Scientist: One arginine stands out on our target, a sensory transduction regulator from Actinomycetes: it sits on a strand, flanked by two glutamates and another arginine from our 64-residue minibinder.

The target is MSQPPTPQDPAAQPPSAPSPMERQGALTRDLATVLLSSLDLTEQWRHVGAAFLPHGEEWAGRLVITDRDGTSRGGDSVFAADSQITLLLDALQHCTAEQRQAFVSLRLDATRPPEDPDRIALGADLVYDHDPGDFDGLGGIDADYACALVGRVGADRVPDWVRELAAGE

The starting binder is MKKKYHTTRIFFFILRIKNGKLELEEYPYGIEIEYYIDENGKKYILLRIIDLDKKKIREIKIEL

Predicted starting complex, target first:
Amino acid sequence: MSQPPTPQDPAAQPPSAPSPMERQGALTRDLATVLLSSLDLTEQWRHVGAAFLPHGEEWAGRLVITDRDGTSRGGDSVFAADSQITLLLDALQHCTAEQRQAFVSLRLDATRPPEDPDRIALGADLVYDHDPGDFDGLGGIDADYACALVGRVGADRVPDWVRELAAGE
Amino acid sequence: MKKKYHTTRIFFFILRIKNGKLELEEYPYGIEIEYYIDENGKKYILLRIIDLDKKKIREIKIEL
């Protein structure tokens, strides 16, 4: 691409273009913010666990909300191709591929400490090393997905096991 | 450098609820752990500590 970035490129003297790692952090923060804002959370919630798996042009999500009394609720859902969650996940996946390797799934955990419940601690785990499994018939990472990912980001930008799956090995 | 067998990357950060909105309170930190075997068969763990606020990456290589 000969016109790579925005009109605010370094030639246009942007003050501090974000590094790939800074972009990943920002995208992860935005994903967590959008997710938490989209959920029907009461003041009772203490933990949100979210696992995300690619599913065609969409992402499947497995969400579990745990309240202060230990009660859990949630389930599987599909985030449409034009949803904000999917756009952020796609951008994050592309960013990791550009840096080194595309992650294949993501786990996000948000926790409210009892001593300061307005201070939400978040961890985001970008999973490279295994298929997180099937989400109640929504599919998993199969050869068709592996081929599509290789085509999108390049064979050198996917984990070895994904590349082998795409090649039918 | 041969091949890495495992990569884990985890971001940690804090959001605070203010006036019904989520605001970043602490910038994301990252921890990246790679396990690899070099061309001589020696096993290593490479630990990267990623401080996005200070824009620094510290690497620690541990021979197993």
């Amino acid at each position: 691409m000969s016109q790579p970035p925005t009109p605010q490129d370094p030639a246009a003297q942007p003050p501090s273009a974000p590094s790939p790692m800074e972009r990943q952090g920002a995208l992860t923060r935005d994903l967590a913010t959008v997710l938490l804002s989209s959920l029907d959370l009461t003041e009772q919630w203490r933990h949100v666990g979210a696992a995300f798996l690619p599913h065609g042009e969409e992402w499947a999500g497995r969400l579990v909300i745990t309240d202060r009394d230990g009660t859990s609720r949630g389930g599987d859902s599909v985030f449409a191709a034009d949803s904000q969650i999917t756009l952020l996940l796609d951008a994050l996946q592309h960013c990791t591929a550009e840096q080194r390797q595309a992650f294949v799934s993501l786990r996000l955990d948000a926790t409210r400490p009892p001593e300061d419940p307005d201070r939400i601690a978040l961890g985001a785990d970008l999973v490279y090393d295994h298929d997180p499994g099937d989400f109640d018939g929504l599919g998993g990472i199969d050869a068709d997905y592996a081929c599509a990912l290789v085509g999108r980001v390049g064979a050198d930008r996917v984990p070895d096991w994904v590349r082998e799956l795409a090649a039918g090995e | 450098m041969k091949k890495k067998y495992h990569t884990t990357r985890i971001f940690f950060f804090i959001l605070r609820i203010k006036n019904g909105k989520l605001e970043l309170e602490e910038y994301p930190y990252g921890i990246e752990i790679e396990y690899y075997i070099d061309e001589n068969g020696k096993k290593y763990i490479l630990l990267r500590i990623i401080d996005l606020d200070k824009k620094k990456i510290r690497e620690i290589k541990i021979e197993l």

Colleague: That is the target's Arg119. The binder's first strand pairs with its strand and lays side chains against a neighbouring helix. All structures and binding effects here come from computation, not measurement.

Scientist: What does Arg16Gln do, on that first strand?

Colleague: Predicted binding is weaker. The binder's Arg16 forms a salt bridge with target Asp116 and rests against Arg119 despite their like charges. Losing the bridge may be the cost, but the variant can't be placed reliably.

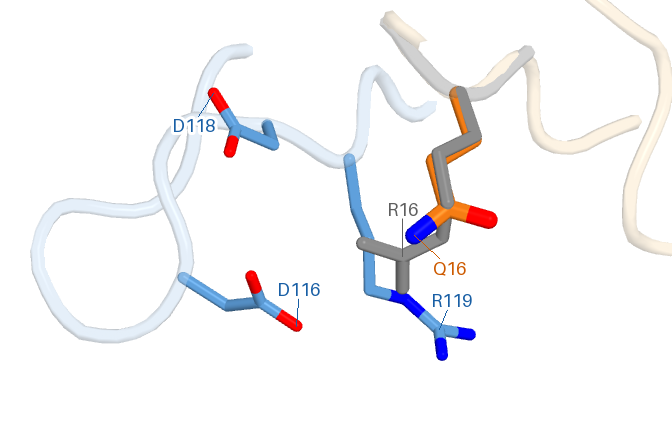
Arg16Gln near target Asp116, Asp118 and Arg119, with the old side chain gray, the new one orange and target residues blue. Each close-up shows one of several predicted models, with close polar atoms joined by dashes; the description keeps to bonds found in a majority of the models.

Scientist: And Lys55His, on the fifth strand?

Colleague: Predicted binding is about the same. A salt bridge to target Glu22 becomes a hydrogen bond, apparently an adequate replacement. The starting design remains the incumbent, the best so far, on which each round builds.

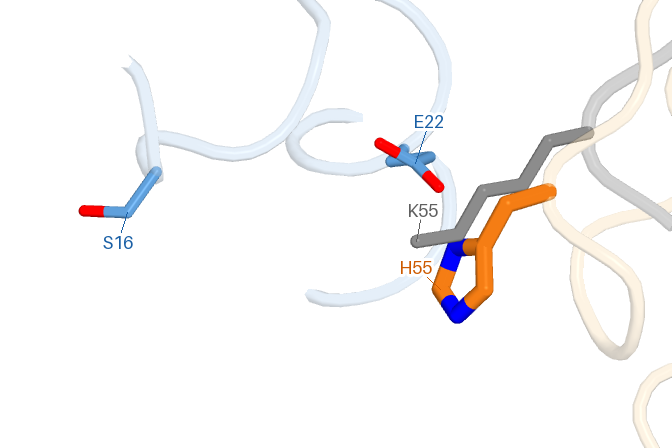
Lys55His with target Ser16 and Glu22.

Scientist: What about Thr8Ile + Arg16Asp, both on the first strand?

Colleague: Predicted binding is far weaker, with no dependable pose. Binder Thr8 only grazes target Asp125, while the new aspartate replaces the partner of target Asp116 with a like charge. Repulsion is plausible, but the substitutions' effects can't be separated.

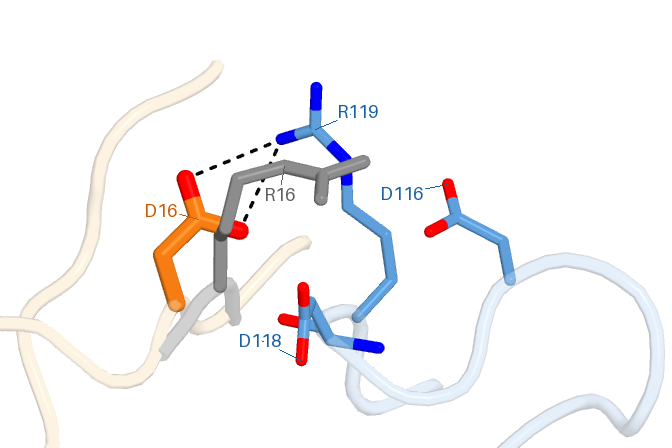
Arg16Asp with target Asp116, Asp118 and Arg119.

Scientist: How does Phe12Arg + Leu52Val fare?

Colleague: It leaves predicted binding essentially level. On the first strand, either residue at position 12 merely brushes target Leu122 and Gly123. In a binder loop, the shorter Val52 keeps contact with target Glu22 but loses Met21.

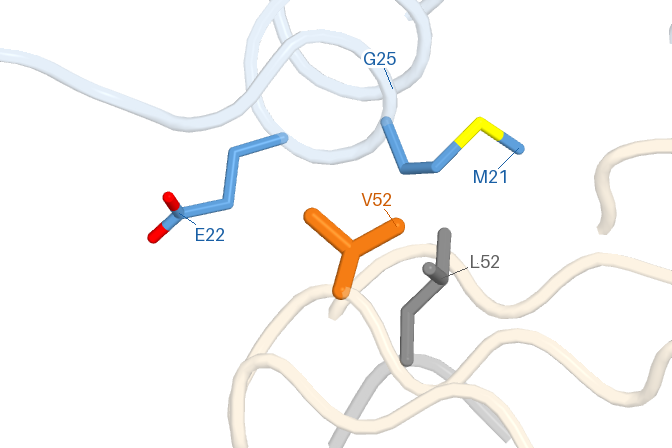
Leu52Val with target Met21, Glu22 and Gly25.

Scientist: And Tyr5Asn + Phe12Asn?

Colleague: Weaker predicted binding, and an uncertain pose. Both first-strand aromatics hardly touch the target, so their contacts don't explain it. Asparagine generally suits strands poorly, and two might unsettle this one.

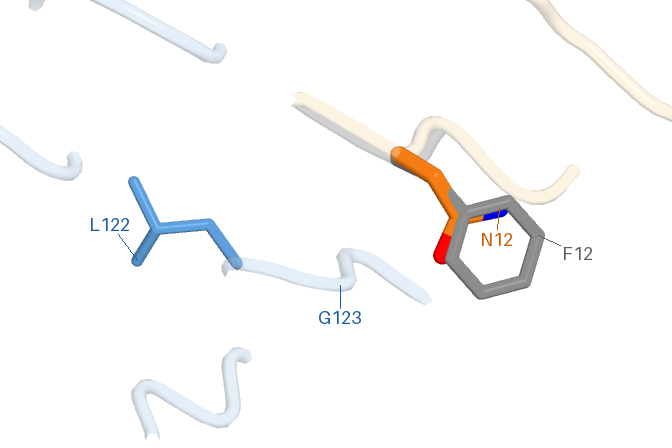
Phe12Asn with target Leu122 and Gly123.

Scientist: Farther along that strand, what does Ile17Val do?

Colleague: Predicted binding barely moves. Valine, one carbon smaller, loses contact with target Ile120 but keeps the backbone hydrogen bond and packing with Asp118, which may matter more.

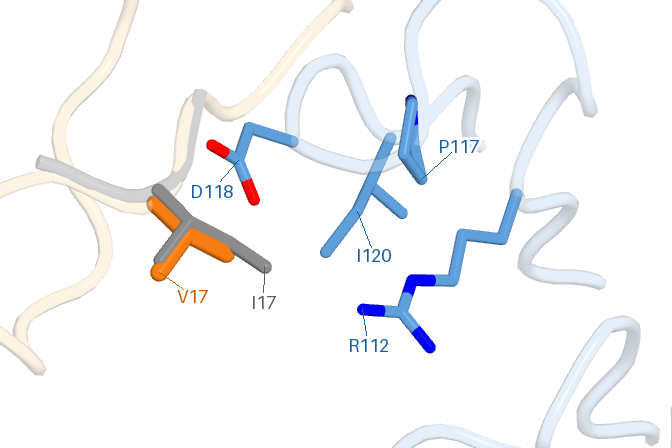
Ile17Val with target Arg112, Pro117, Asp118 and Ile120.

Scientist: What happens with Arg9Pro?

Colleague: Binding is predicted to be weaker. Binder Arg9 touches target Met21, hydrogen-bonds to Gln24 and Gln99, and pairs backbones with Leu126. Proline lacks a backbone amide hydrogen and probably disrupts strand pairing, though there is no trustworthy pose to confirm that.

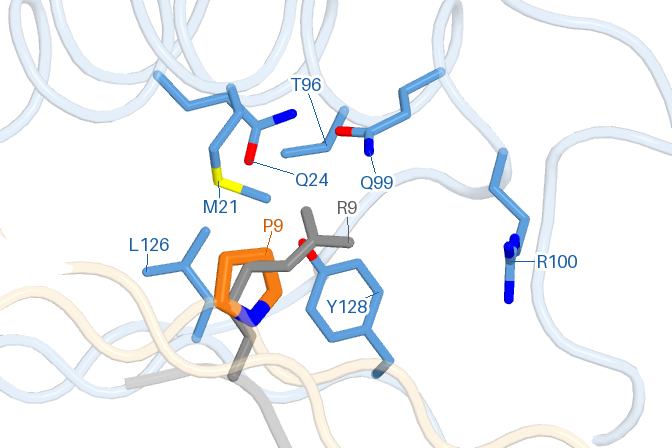
Arg9Pro with target Met21, Gln24, Gln99, Arg100 and Leu126 among its neighbours.

Scientist: And His6Leu, early in the same strand?

Colleague: Predicted binding is stronger, making this the new incumbent. Histidine hydrogen-bonds to target Asp129, whereas leucine lies against Tyr128, whose ring plausibly suits a nonpolar partner. Binder Thr8 also gains hydrogen bonds while Thr7 loses one, so the effect may extend along the strand.

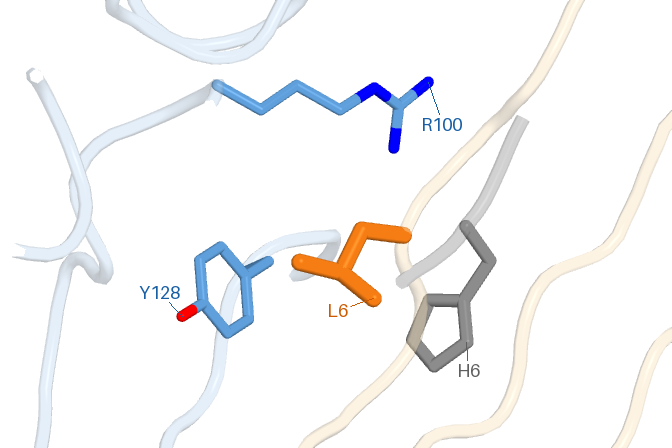
His6Leu with target Arg100 and Tyr128, the old binder overlaid on the new pose.

Scientist: On that background, what does Arg9Val give?

Colleague: Stronger predicted binding, and it is carried forward. Valine gives up hydrogen bonds to target Gln24, Gln99 and Tyr128, but keeps the backbone pairing with Leu126 and nestles against Met21 and Tyr128. Unlike proline, it favors strands, which suggests that backbone geometry and compact packing outweigh those polar contacts.

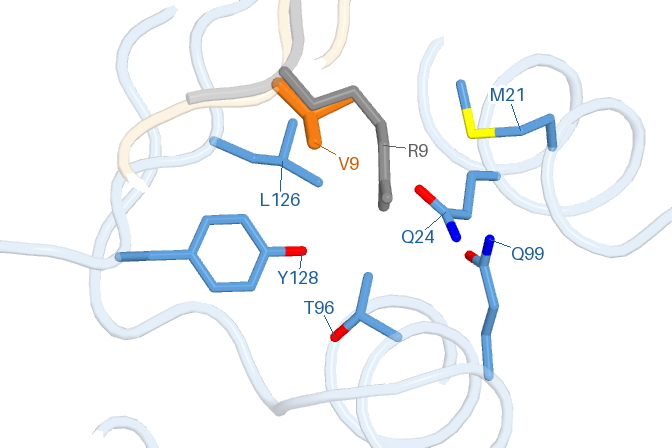
Arg9Val with target Met21, Gln24, Thr96, Gln99, Leu126 and Tyr128.

Scientist: How about Leu24Phe, on the second strand?

Colleague: Predicted binding is much weaker. Both side chains touch target Arg29, but binder Phe13 loses target Ala32, binder Ile14 loses target Ile120, and binder Thr7 loses a backbone bond. The ring may crowd the interface, though these shifts hardly explain so large a drop.

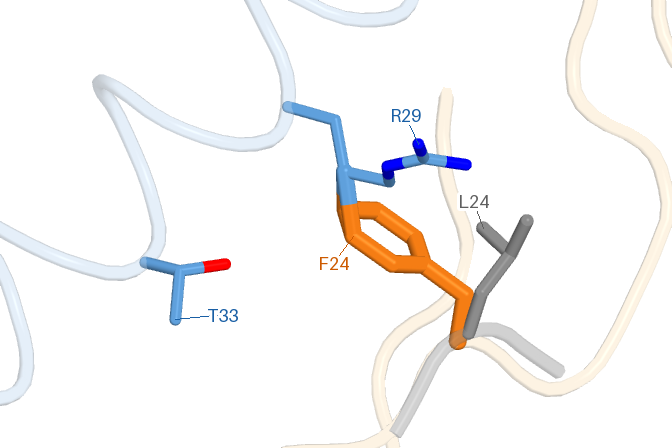
Leu24Phe with target Arg29 and Thr33.

Scientist: Back on the first strand, Ile14Asp?

Colleague: That makes predicted binding weaker. Isoleucine covers target Arg119, Ile120 and Ala121. Aspartate keeps only Arg119, forming a salt bridge while binder Glu25 loses its own. It seems to sacrifice packing merely to swap one bridge for another.

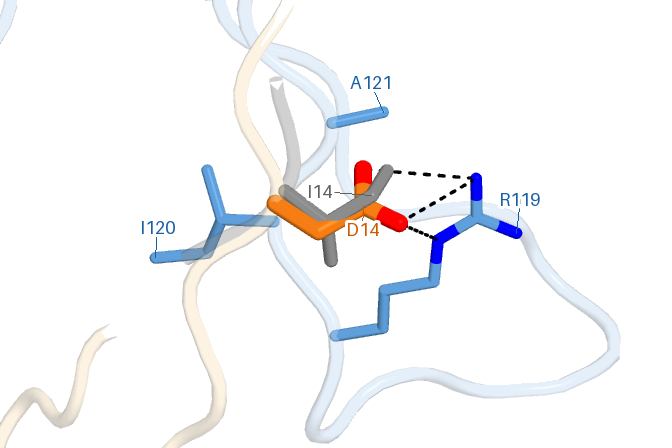
Ile14Asp with target Arg119, Ile120 and Ala121.

Scientist: What does the round with Arg16Glu show?

Colleague: Predicted binding comes out weaker. The bridge to target Asp116 and the contact with Arg119 disappear, and glutamate scarcely reaches Asp118. Together with the glutamine and aspartate variants, this suggests that the target's acidic loop prefers a positive partner.

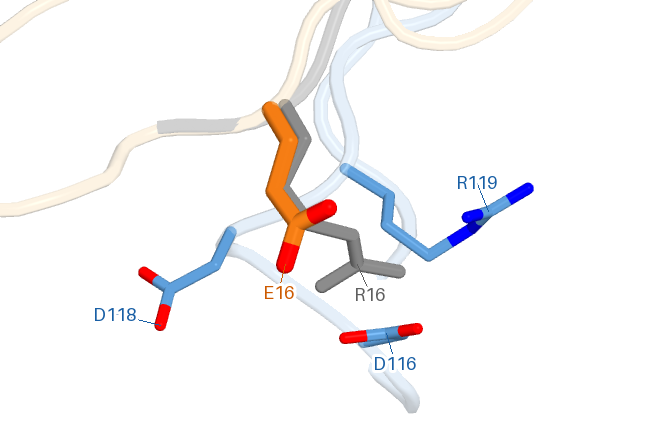
Arg16Glu with target Asp116, Asp118 and Arg119.

Scientist: And Ile10Lys + Ile14Asp?

Colleague: Predicted binding is weaker than the incumbent's. Binder Lys10 gains a salt bridge to target Asp125, which isoleucine only skims, and binder Asp14 again trades packing for a bridge to target Arg119. Ile14Asp is unfavorable alone, and the lysine doesn't rescue it.

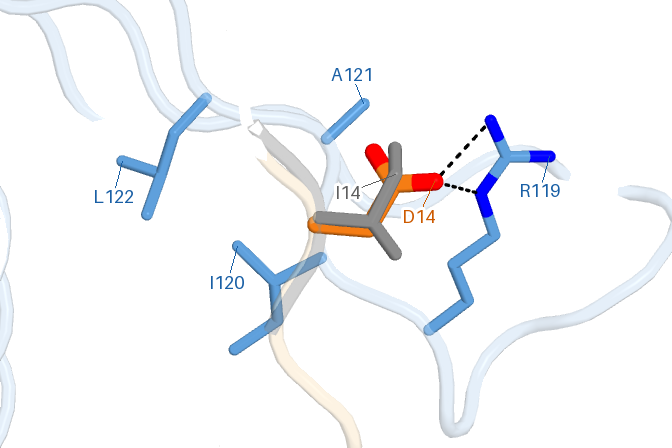
Ile14Asp with target Arg119, Ile120, Ala121 and Leu122.

Scientist: What comes of Thr7Ser + Leu15Phe?

Colleague: No appreciable change in predicted binding, so neither is kept. Both preserve the first strand's backbone pairing. Serine adds a hydrogen bond to target Asp129, and phenylalanine reaches Arg29 and Ala32. However, binder Phe13, Ile14 and Leu22 each lose some packing, so gains and losses may cancel.

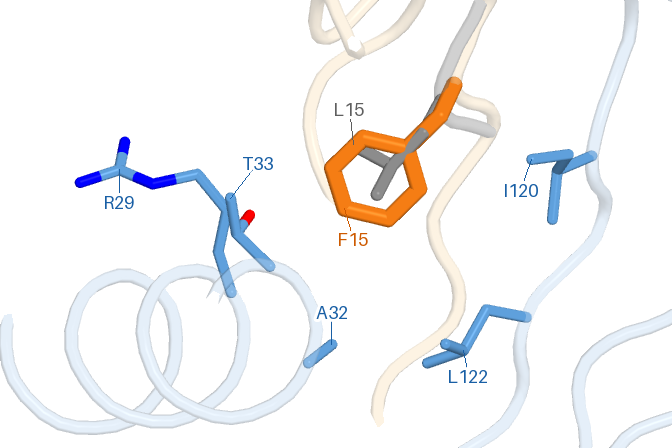
Leu15Phe with target Arg29, Ala32, Thr33, Ile120 and Leu122.

Scientist: And Phe11Trp, in the middle of that strand?

Colleague: Predicted binding is stronger, and the incumbent takes it on. Both rings lie against the target helix at Met21, Gln24, Gly25 and Thr28, where glycine's lack of a side chain likely leaves room. Tryptophan loses contact with target Leu126 but adds a hydrogen bond to Gln24, so a broad ring with a polar donor seems to suit this patch.

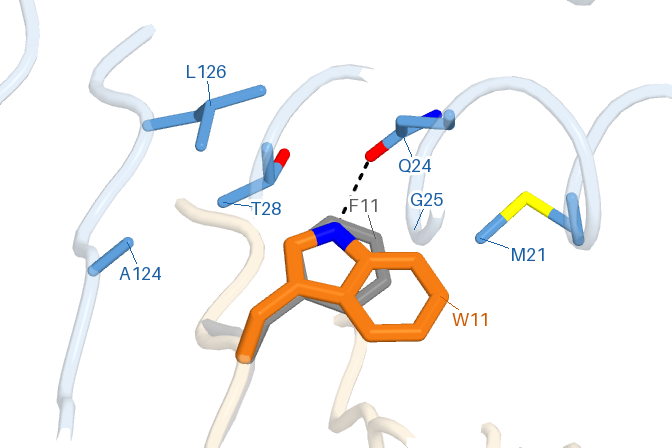
Phe11Trp with target Met21, Gln24, Gly25, Thr28, Ala124 and Leu126.

Scientist: What about Thr8Ser + Glu59Arg?

Colleague: The pair gives stronger predicted binding, and both are kept. In the incumbent, binder Thr8 hydrogen-bonds to the backbone of target Leu126, whereas serine only brushes that stretch. Binder Ile10 gains contact with target Asp125. Position 59, on the fifth strand, has no lasting target contact either way. The contacts offer no clear explanation, and neither substitution can take the credit alone.

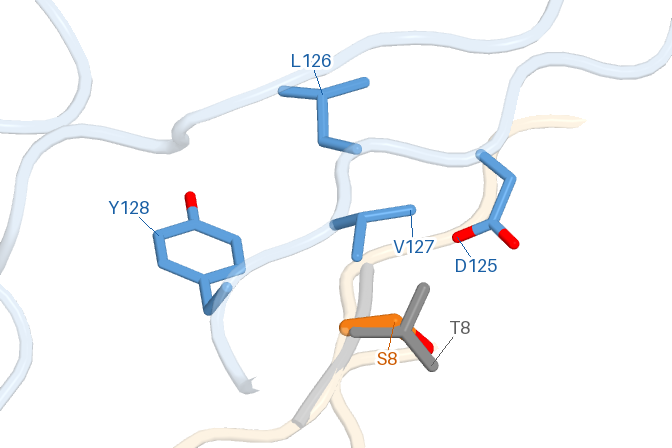
Thr8Ser with target Asp125, Leu126, Val127 and Tyr128.

Scientist: On the third strand, what does Glu34Gln do?

Colleague: Predicted binding holds about steady, and the incumbent stays. The salt bridge to target Arg100 becomes a hydrogen bond, suggesting that a neutral polar partner suffices.

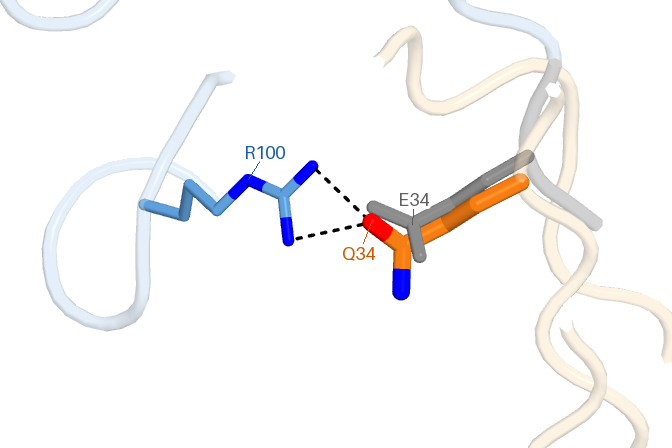
Glu34Gln with target Arg100.

Scientist: And Tyr35Lys, next door?

Colleague: Predicted binding is much the same, so it isn't adopted. Neither side chain engages the target consistently.

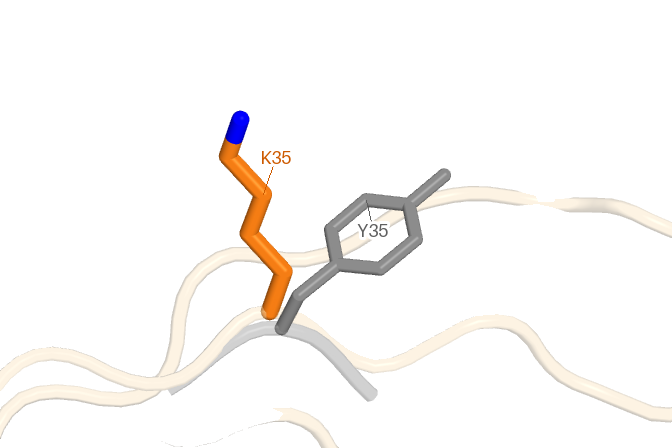
Tyr35Lys, with no target residue near enough to draw.

Scientist: How does Leu6Tyr fare?

Colleague: Predicted binding gets weaker. The binder's leucine rests against target Arg100 and Tyr128, while tyrosine contacts Asp129 instead. Binder Thr7 also loses its backbone bond to target Tyr128. Like histidine, this polar ring seems to fit the spot less well than leucine.

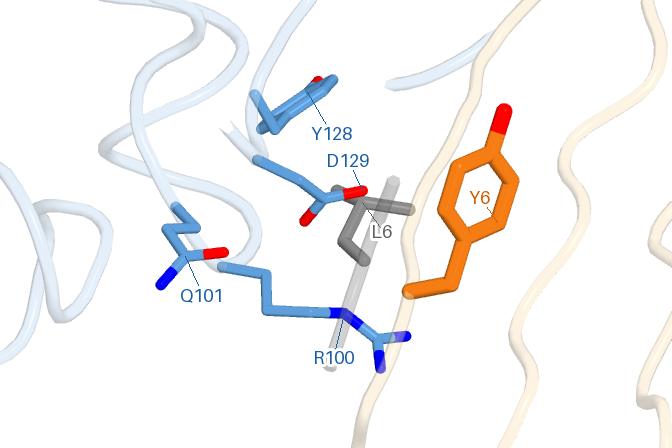
Leu6Tyr with target Arg100, Gln101, Tyr128 and Asp129.

Scientist: Which design is best overall?

Colleague: The one carrying His6Leu + Thr8Ser + Arg9Val + Phe11Trp + Glu59Arg. Its predicted binding is far stronger than the starting design's, and its interface is modelled with confidence.

Its sequence is MKKKYLTSVIWFFILRIKNGKLELEEYPYGIEIEYYIDENGKKYILLRIIDLDKKKIRRIKIEL

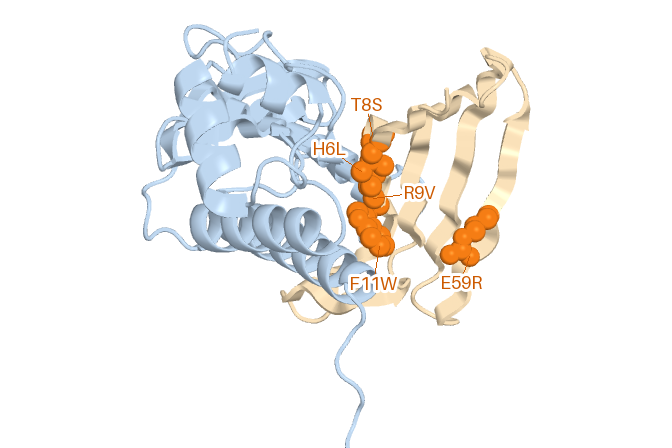
The final complex, with the target pale blue, the binder pale orange and side chains that differ from the start as orange spheres.

Scientist: So what does this target want from a binder?

Colleague: The predictions favor a strand that pairs with the target from Asp118 to Asp129, through the backbone of binder positions 7, 9, 11, 13, 15 and 17. Along it, they favor leucine at 6 and valine at 9 against target Tyr128, and tryptophan at 11 against the helix. Position 14 suits a nonpolar side chain across target Arg119 to Ala121, and position 16 an arginine beside target Asp116. Binder Phe13 and Leu15 supply further packing on target Leu122, though position 13 is never varied.

The binder's charges at 34 and 55 appear replaceable by hydrogen-bonding groups. The predictions argue against proline at 9, histidine or tyrosine at 6, aspartate at 14, losing the positive charge at 16, and especially phenylalanine in place of leucine at 24.